Engineer: The target is an HMA domain-containing protein from Bacteroidota.

Target sequence: MVEVFKTNVREHHHAKLLVHHIHQNFCEYKANFDLDDCDNILRVKSSTGQVEATVLIDLLKELGFDAEVLPDE

Starting nanobody: EVQLVESGGGLVQPGGSLTLSCAASGFTGPISLMAWYRQAPGKKRELVAGITSDGFTAYMDSVKGRFTISRDNAKNSVYLQMNSLRAEDTAVYYCAALGRERGPYSLYWGQGTLVTVSS

Modelled complex:
């Protein structure tokens, strides 16, 4: 399952730290940022099930960023 | 109760060095991320450097090569070695720690320590 988020993460060092944190704390998730996209896209894939979008949105908010799920339908 | 206490701030001349320290207490679980932020007057707070529990580090571009973040997991402490300081580094520096003391991840903040770089 893949979730795609629009974010306001603009700096590479923020993105690197977030990706590493996600991989460390959600071992079934693979994450990447596309900061060249105007929506600063975060893409998260789960190998075993659904991506818990609310947990990830709350994580970014605690670090000072906004995120919202982009519908893929 | 969770507390983070910063120390090591002060007045330093350009080109000088300071070491900031932050001790975290009251955490019952692991601290997944520790970081230093800074805020200059009239500016937004910005992430300076972060370090994960397994030692991965990331730095803002303007401090890369001059600042080094490190942590001591046994003491729940994080350090920022600041070398080659410039006037633009003047700010209140805040220690931050990301933990799950109330279920979801929450970022806990210290009170801040002032660093002034002036000739």
């Amino acid at each position: 399952m893949v979730e795609v988020f629009k974010t306001n993460v603009r700096e590479h060092h923020h993105a690197k730290l977030l990706v590493h944190h996600i991989h460390q704390n959600f071992c079934e998730y693979k994450a990447n940022f596309d900061l060249d996209d105007c929506d600063n896209i975060l893409r998260v894939k789960s190998s075993t099930g659904q991506v818990e979008a609310t947990v990830l949105i709350d994580l970014l908010k605690e670090l000072g960023f906004d995120a919202e799920v982009l519908p893929d339908e | 109760e969770v507390q983070l206490v910063e120390s090591g701030g002060g007045l330093v001349q350009p080109g000088g060095s300071l070491t900031l320290s932050c001790a975290a207490s009251g955490f019952t679980g692991p601290i997944s991320l520790m970081a230093w932020y800074r805020q200059a007057p009239g500016k937004k707070r910005e992430l300076v450097a972060g370090i994960t529990s397994d030692g991965f580090t990331a730095y803002m571009d303007s401090v890369k090569g001059r600042f080094t973040i490190s942590r001591d997991n046994a003491k729940n402490s994080v350090y920022l070695q600041m070398n080659s300081l410039r006037a633009e580094d003047t700010a209140v520096y805040y220690c931050a720690a990301l933990g799950r003391e109330r279920g979801p991840y929450s970022l806990y903040w210290g009170q801040g320590t002032l660093v002034t770089v002036s000739s």

Analyst: All structures and outcomes here are computed, not measured.

Engineer: Numbering sequentially along each chain, the first candidate has leucine in place of Ser32 in the binder's CDR1. The serine only grazes target His21 and Asn25. What happens?

Analyst: It ranks lower than the start, which remains the current lead. No reliable binding pose emerges, so the contacts don't explain the loss.

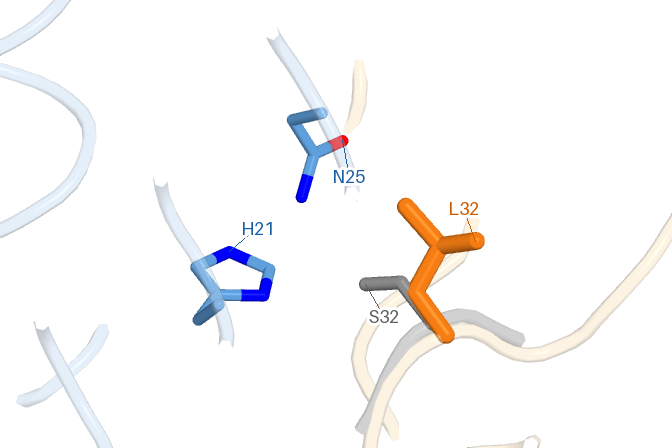
Leucine (orange) in place of binder Ser32 (gray), with target His21 and Asn25 in blue. Throughout, dashed lines are the polar contacts of just the one model drawn; a bond that most other predictions lack is treated as absent in the text.

Engineer: In CDR2, Phe56 rests against target Lys16, Leu17 and His20. What about threonine in place of Phe56?

Analyst: That is predicted to destabilize the complex greatly, and the binder's placement becomes uncertain. A short, polar side chain probably cannot cover the stretch of helix that the ring spans.

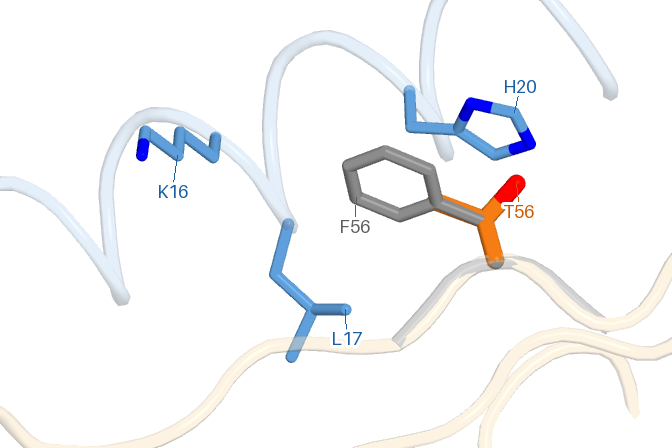
Threonine in place of binder Phe56, overlaid on the earlier pose with target Lys16, Leu17 and His20.

Engineer: And histidine in place of Ala58? This CDR2 alanine sits against target His13 and Leu17.

Analyst: It comes out far behind in the prediction. There is no dependable pose to inspect, but a ring may be too large for the space the methyl group occupies.

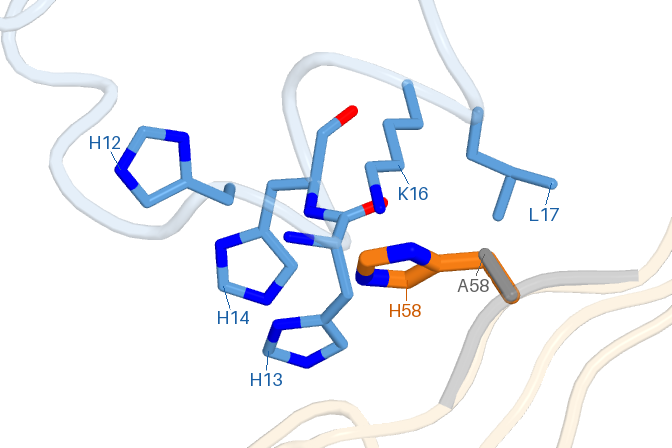
Histidine in place of binder Ala58, overlaid on the earlier pose near target His13, His14 and Leu17.

Engineer: Asp54, also in CDR2, lies against target His20 and hydrogen-bonds to it. How does threonine in place of Asp54 fare?

Analyst: The substitution is predicted to impair binding. Its contacts are unresolved, though a neutral hydroxyl is plausibly a poorer partner for that histidine than a carboxylate.

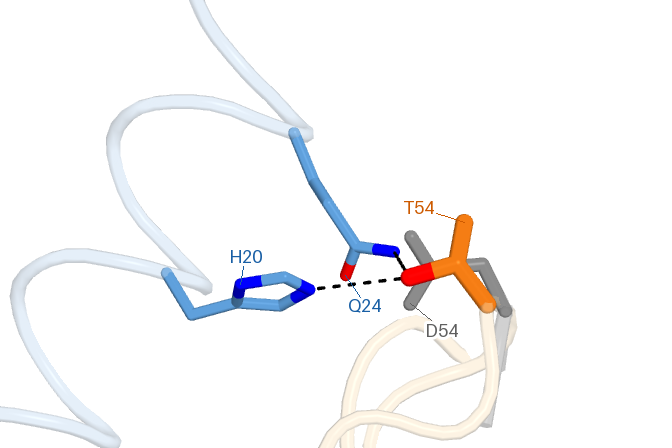
Threonine in place of binder Asp54, with target His20 and Gln24.

Engineer: Suppose the binder has leucine in place of Phe56, over target Lys16, Leu17 and His20.

Analyst: That candidate ranks lower, with no trustworthy pose. Leucine is hydrophobic but has no flat face, which suggests that greasiness alone is insufficient here.

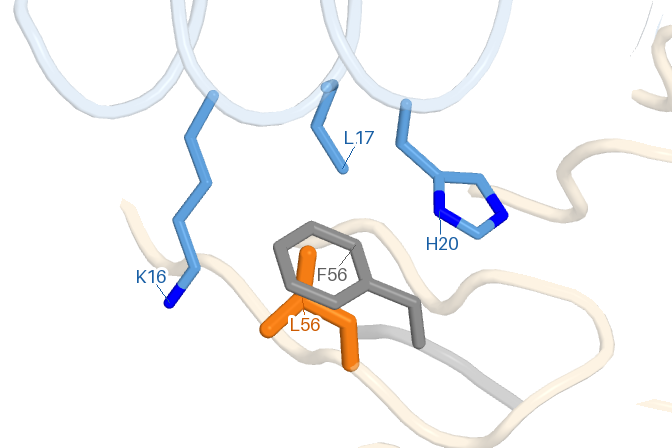
Leucine in place of binder Phe56, with target Lys16, Leu17 and His20.

Engineer: What about serine in place of Phe56, facing those same target residues?

Analyst: Serine is predicted to diminish binding. The geometry is uncertain, but so small a residue would likely leave most of the patch uncovered.

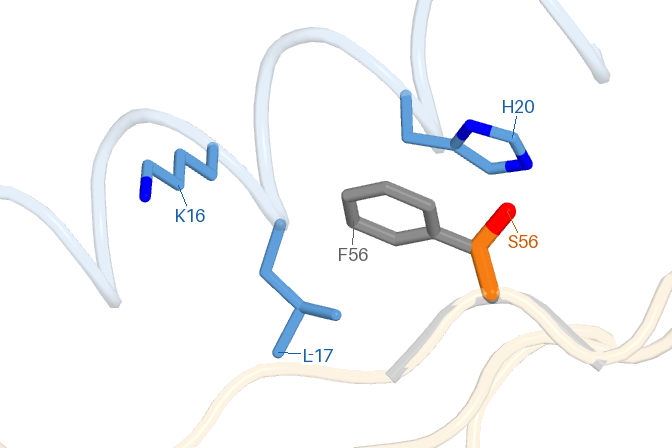
Serine in place of binder Phe56, overlaid on the earlier pose with target Lys16, Leu17 and His20.

Engineer: And isoleucine in place of Phe56, against that same target patch?

Analyst: It ranks far lower and yields no clear pose. It fares worse than its isomer leucine, perhaps because branching next to the backbone, which threonine shares, fits poorly here.

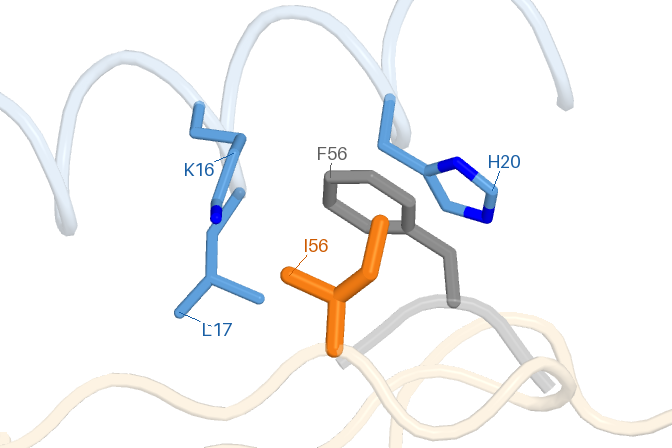
Isoleucine in place of binder Phe56, with target Lys16, Leu17 and His20.

Engineer: How about histidine in place of Asp54, the binder's hydrogen-bond partner for target His20?

Analyst: This is predicted to destabilize the complex, and the pose is unsettled. Histidine can form hydrogen bonds too, so aspartate's charge or compact shape may be what matters.

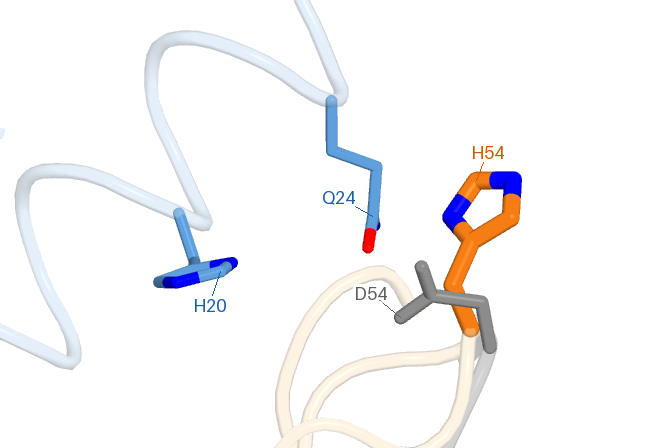
Histidine in place of binder Asp54, with target His20 and Gln24.

Engineer: What does leucine in place of Ala58 do, where the binder meets target His13 and Leu17?

Analyst: It comes out behind in the prediction, without a reliable pose. Leucine keeps the position nonpolar, so crowding is the likely problem.

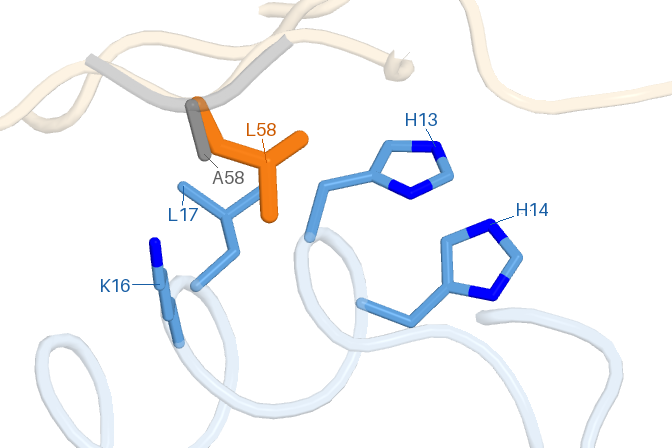
Leucine in place of binder Ala58, overlaid on the earlier pose with target His13, His14, Lys16 and Leu17.

Engineer: The neighboring CDR2 tyrosine just brushes target His13. What about threonine in place of Tyr59?

Analyst: The ranking is essentially unchanged, and the start is still the current lead. Threonine brushes the same histidine, suggesting that neither side chain contributes much.

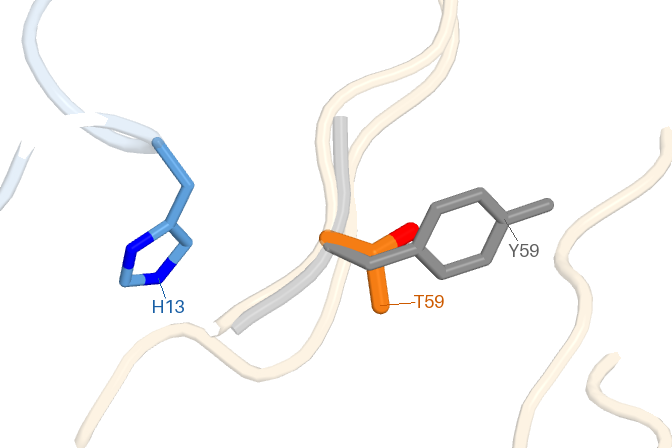
Threonine in place of binder Tyr59, with target His13.

Engineer: In CDR3, Pro104 makes no lasting contact with the target. How does arginine in place of Pro104 do?

Analyst: It is predicted to boost binding, and this candidate becomes the current lead. Arg104 makes only glancing contact with target Asp58. Attraction between their opposite charges may help, as may freeing the loop from proline's constraint, but no firm salt bridge appears.

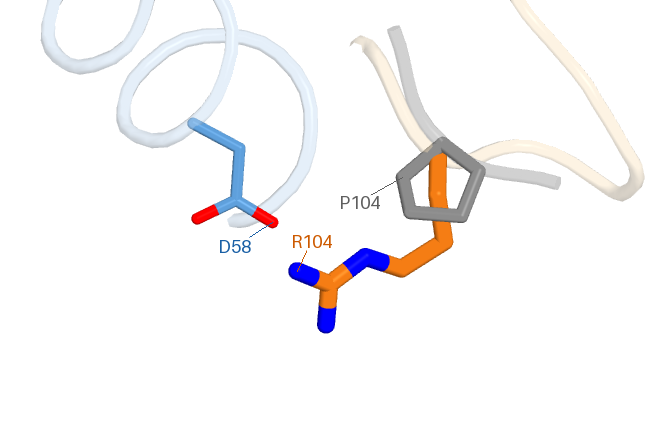
Arginine in place of binder Pro104, with target Asp58.

Engineer: With Arg104 carried forward, the binder gets tryptophan in place of Phe56, the ring on target Lys16, Leu17 and His20. What follows?

Analyst: It ranks lower than the current lead. Tryptophan lies against the same residues, so the contacts alone don't explain why. Its larger ring system may fit less snugly.

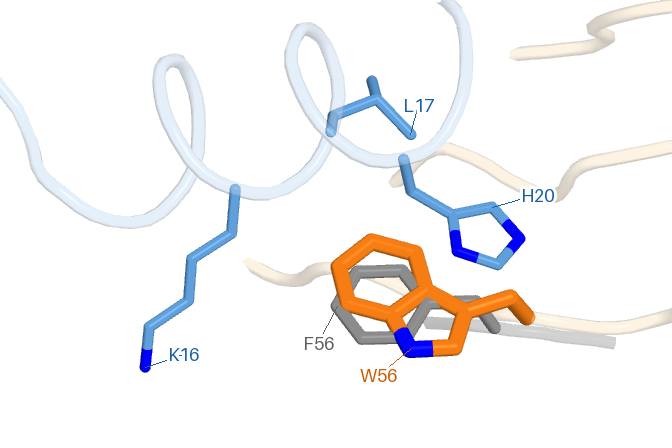
Tryptophan in place of binder Phe56, with target Lys16, Leu17 and His20.

Engineer: And serine in place of Thr52, a CDR2 residue that leans on target His20?

Analyst: That comes out ahead in the prediction, so Ser52 joins Arg104 in the current lead. The serine only skims target His20 and Gln24. Meanwhile target His21 gains a hydrogen bond from binder Tyr105, while losing one from binder Ser32 and its contact with binder Leu98. Removing a methyl group may let the interface settle differently.

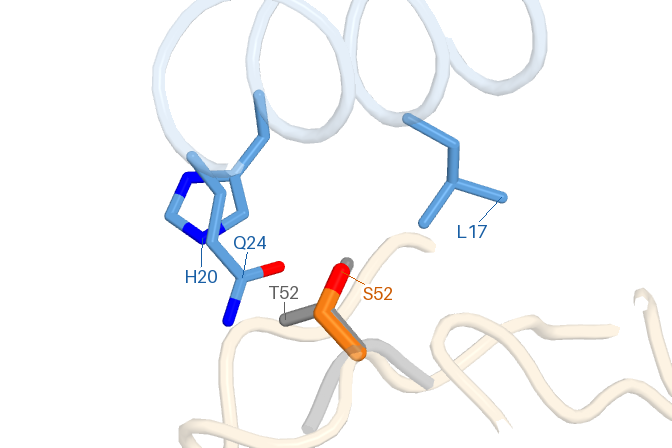
Serine in place of binder Thr52, with target Leu17, His20 and Gln24.

Engineer: In this background, binder Asp54 still hydrogen-bonds to target His20. What does threonine in place of Asp54 do now?

Analyst: It is predicted to impair binding severely. Threonine hardly reaches target His20 and Gln24, and its position loses the hydrogen bond. Binder Ser52 picks up a bond to that histidine, but apparently cannot make up for the carboxylate.

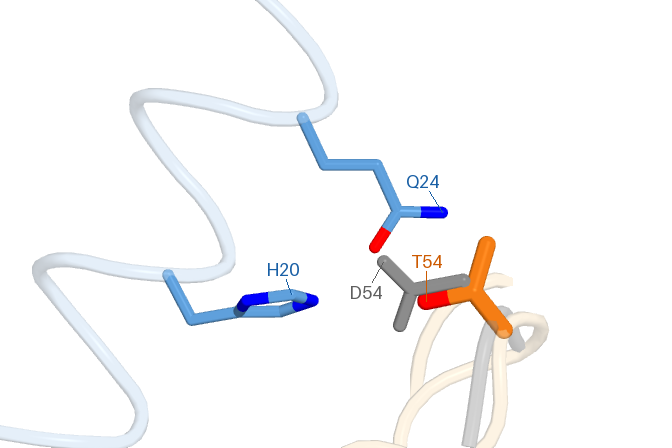
Threonine in place of binder Asp54, beside target His20 and Gln24.

Engineer: Tyr105 in CDR3 contacts target His21, Leu59 and Glu62, with a hydrogen bond to that histidine and a backbone hydrogen bond to target Asp58. What about tryptophan in place of Tyr105?

Analyst: The two rank about level, and the current lead stays. Tryptophan rests on target His21, Asn25 and Leu59 without either hydrogen bond, while binder Leu98 gains contact with target Leu63. Nonpolar contact may offset the lost bonds.

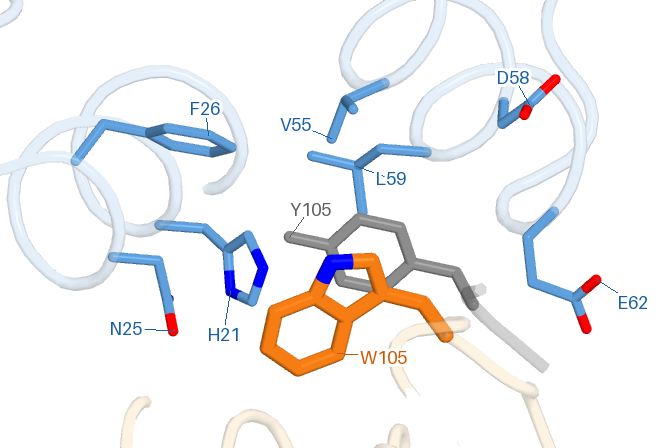
Tryptophan in place of binder Tyr105, with target residues including His21, Asn25, Asp58, Leu59 and Glu62.

Engineer: How does the binder fare with histidine in place of Phe56, over target Lys16, Leu17 and His20?

Analyst: It falls far behind in the prediction. The new histidine touches and hydrogen-bonds to target His20, which also gains a bond from binder Ser52, but contact with target Lys16 and Leu17 is lost. Covering their nonpolar carbons seems to matter more than adding polar bonds.

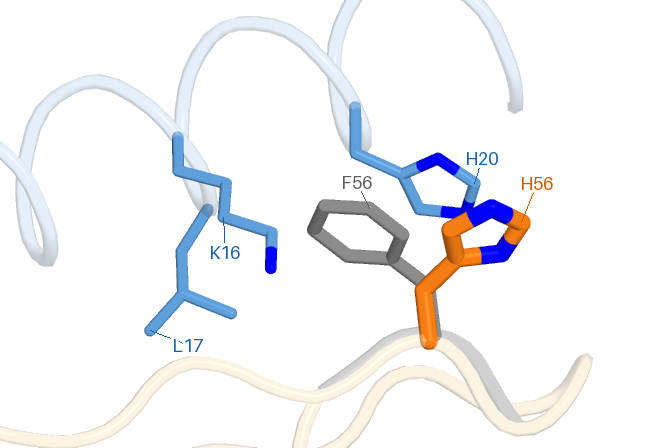
Histidine in place of binder Phe56, with target Lys16, Leu17 and His20.

Engineer: In the current lead, Ser32 lightly touches target His21, Gln24 and Asn25. What does leucine in place of Ser32 do here?

Analyst: It is predicted to stabilize the complex, and Leu32 is carried into the current lead. The leucine lies against target His21. The same substitution ranks lower in the starting design, so context matters. The rearrangement around that histidine that accompanies binder Ser52 may make room, although binder Arg104 is also present and their roles aren't separated.

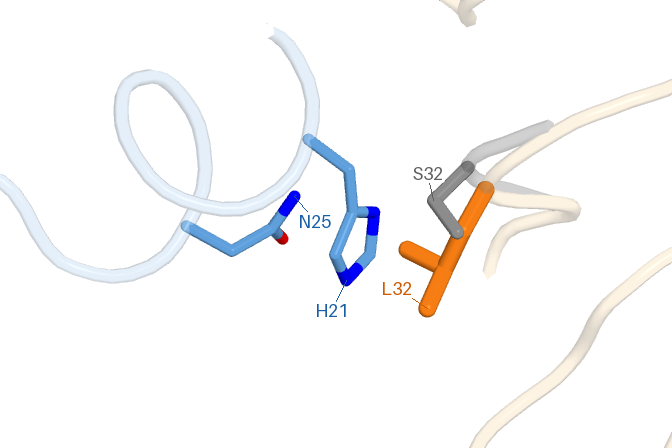
Leucine in place of binder Ser32, with target His21 and Asn25.

Engineer: Leu107 in CDR3 sits against target Glu62 and Leu63, with a backbone hydrogen bond to the glutamate. What about alanine in place of Leu107?

Analyst: Alanine is predicted to diminish binding. It keeps the bond and the contact with target Glu62 but no longer reaches target Leu63, and that lost hydrophobic contact is the likely cost. Elsewhere, binder Leu33 and Tyr105 gain contact with target Leu17 and Val55, respectively, while binder Glu46 nears target Glu11, possibly adding repulsion.

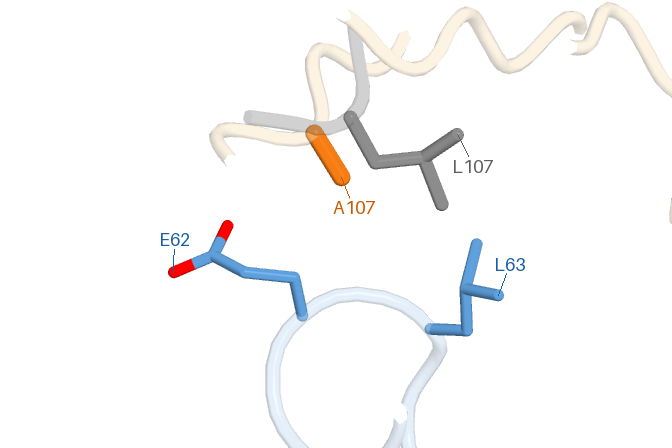
Alanine in place of binder Leu107, with target Glu62 and Leu63.

Engineer: And arginine in place of Ala58, the binder residue against target His13 and Leu17?

Analyst: That candidate ranks far lower, with no credible pose. As with histidine and leucine, the side chain probably lacks room, and burying a charge could add to the penalty.

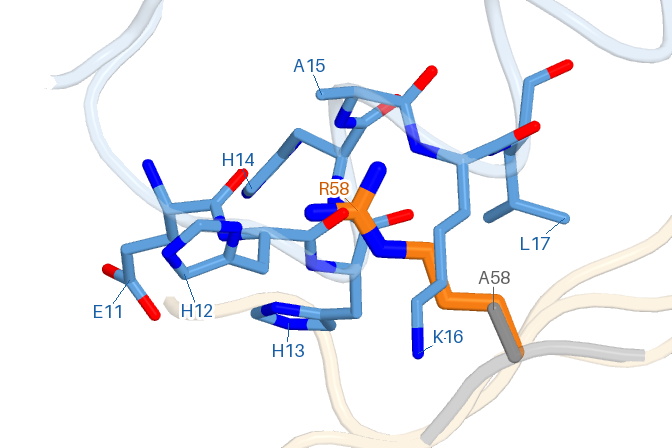
Arginine in place of binder Ala58, overlaid on the earlier pose with target residues Glu11 through Leu17.

Engineer: Which design is best overall?

Analyst: The one with leucine in place of Ser32, serine in place of Thr52 and arginine in place of Pro104. It ranks far higher than the start, and its interface is predicted with confidence.

Final sequence: EVQLVESGGGLVQPGGSLTLSCAASGFTGPILLMAWYRQAPGKKRELVAGISSDGFTAYMDSVKGRFTISRDNAKNSVYLQMNSLRAEDTAVYYCAALGRERGRYSLYWGQGTLVTVSS

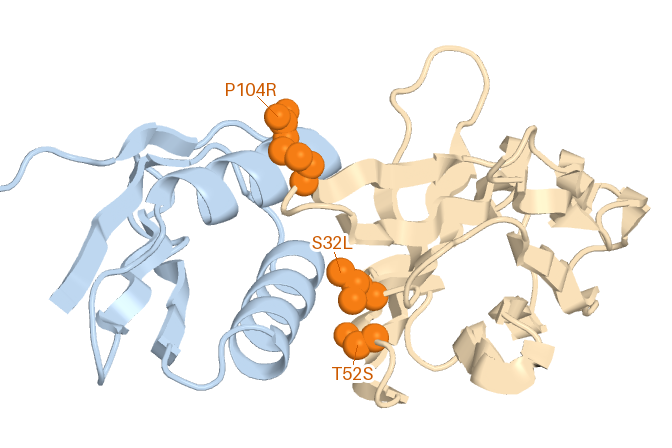
The final complex, with the target in pale blue, the binder in pale orange and side chains that differ from the start as orange spheres.

Engineer: So what does this target want from a binder?

Analyst: The predictions favor a close fit to two helical stretches. Along target His13 to Asn25, they favor binder Phe56 as a flat, nonpolar cover, Asp54 as a carboxylate partner for target His20, and a tiny side chain at Ala58. The smaller serine is preferred at binder position 52, and with Ser52 and Arg104 present, Leu32 suits target His21. Binder Ser53 hydrogen-bonds to target Gln24, and framework Leu47 and Met60 meet target His13, though no candidate tests these.

Along target Val55 to Leu63, the predictions favor arginine over proline at binder position 104, near target Asp58. Binder position 105 bridges both helices with either tyrosine or tryptophan, and Leu107 supplies the hydrophobic reach to target Leu63. They disfavor adding bulk at Ala58, shortening Leu107, replacing Asp54, or trading Phe56 for something polar, aliphatic or larger.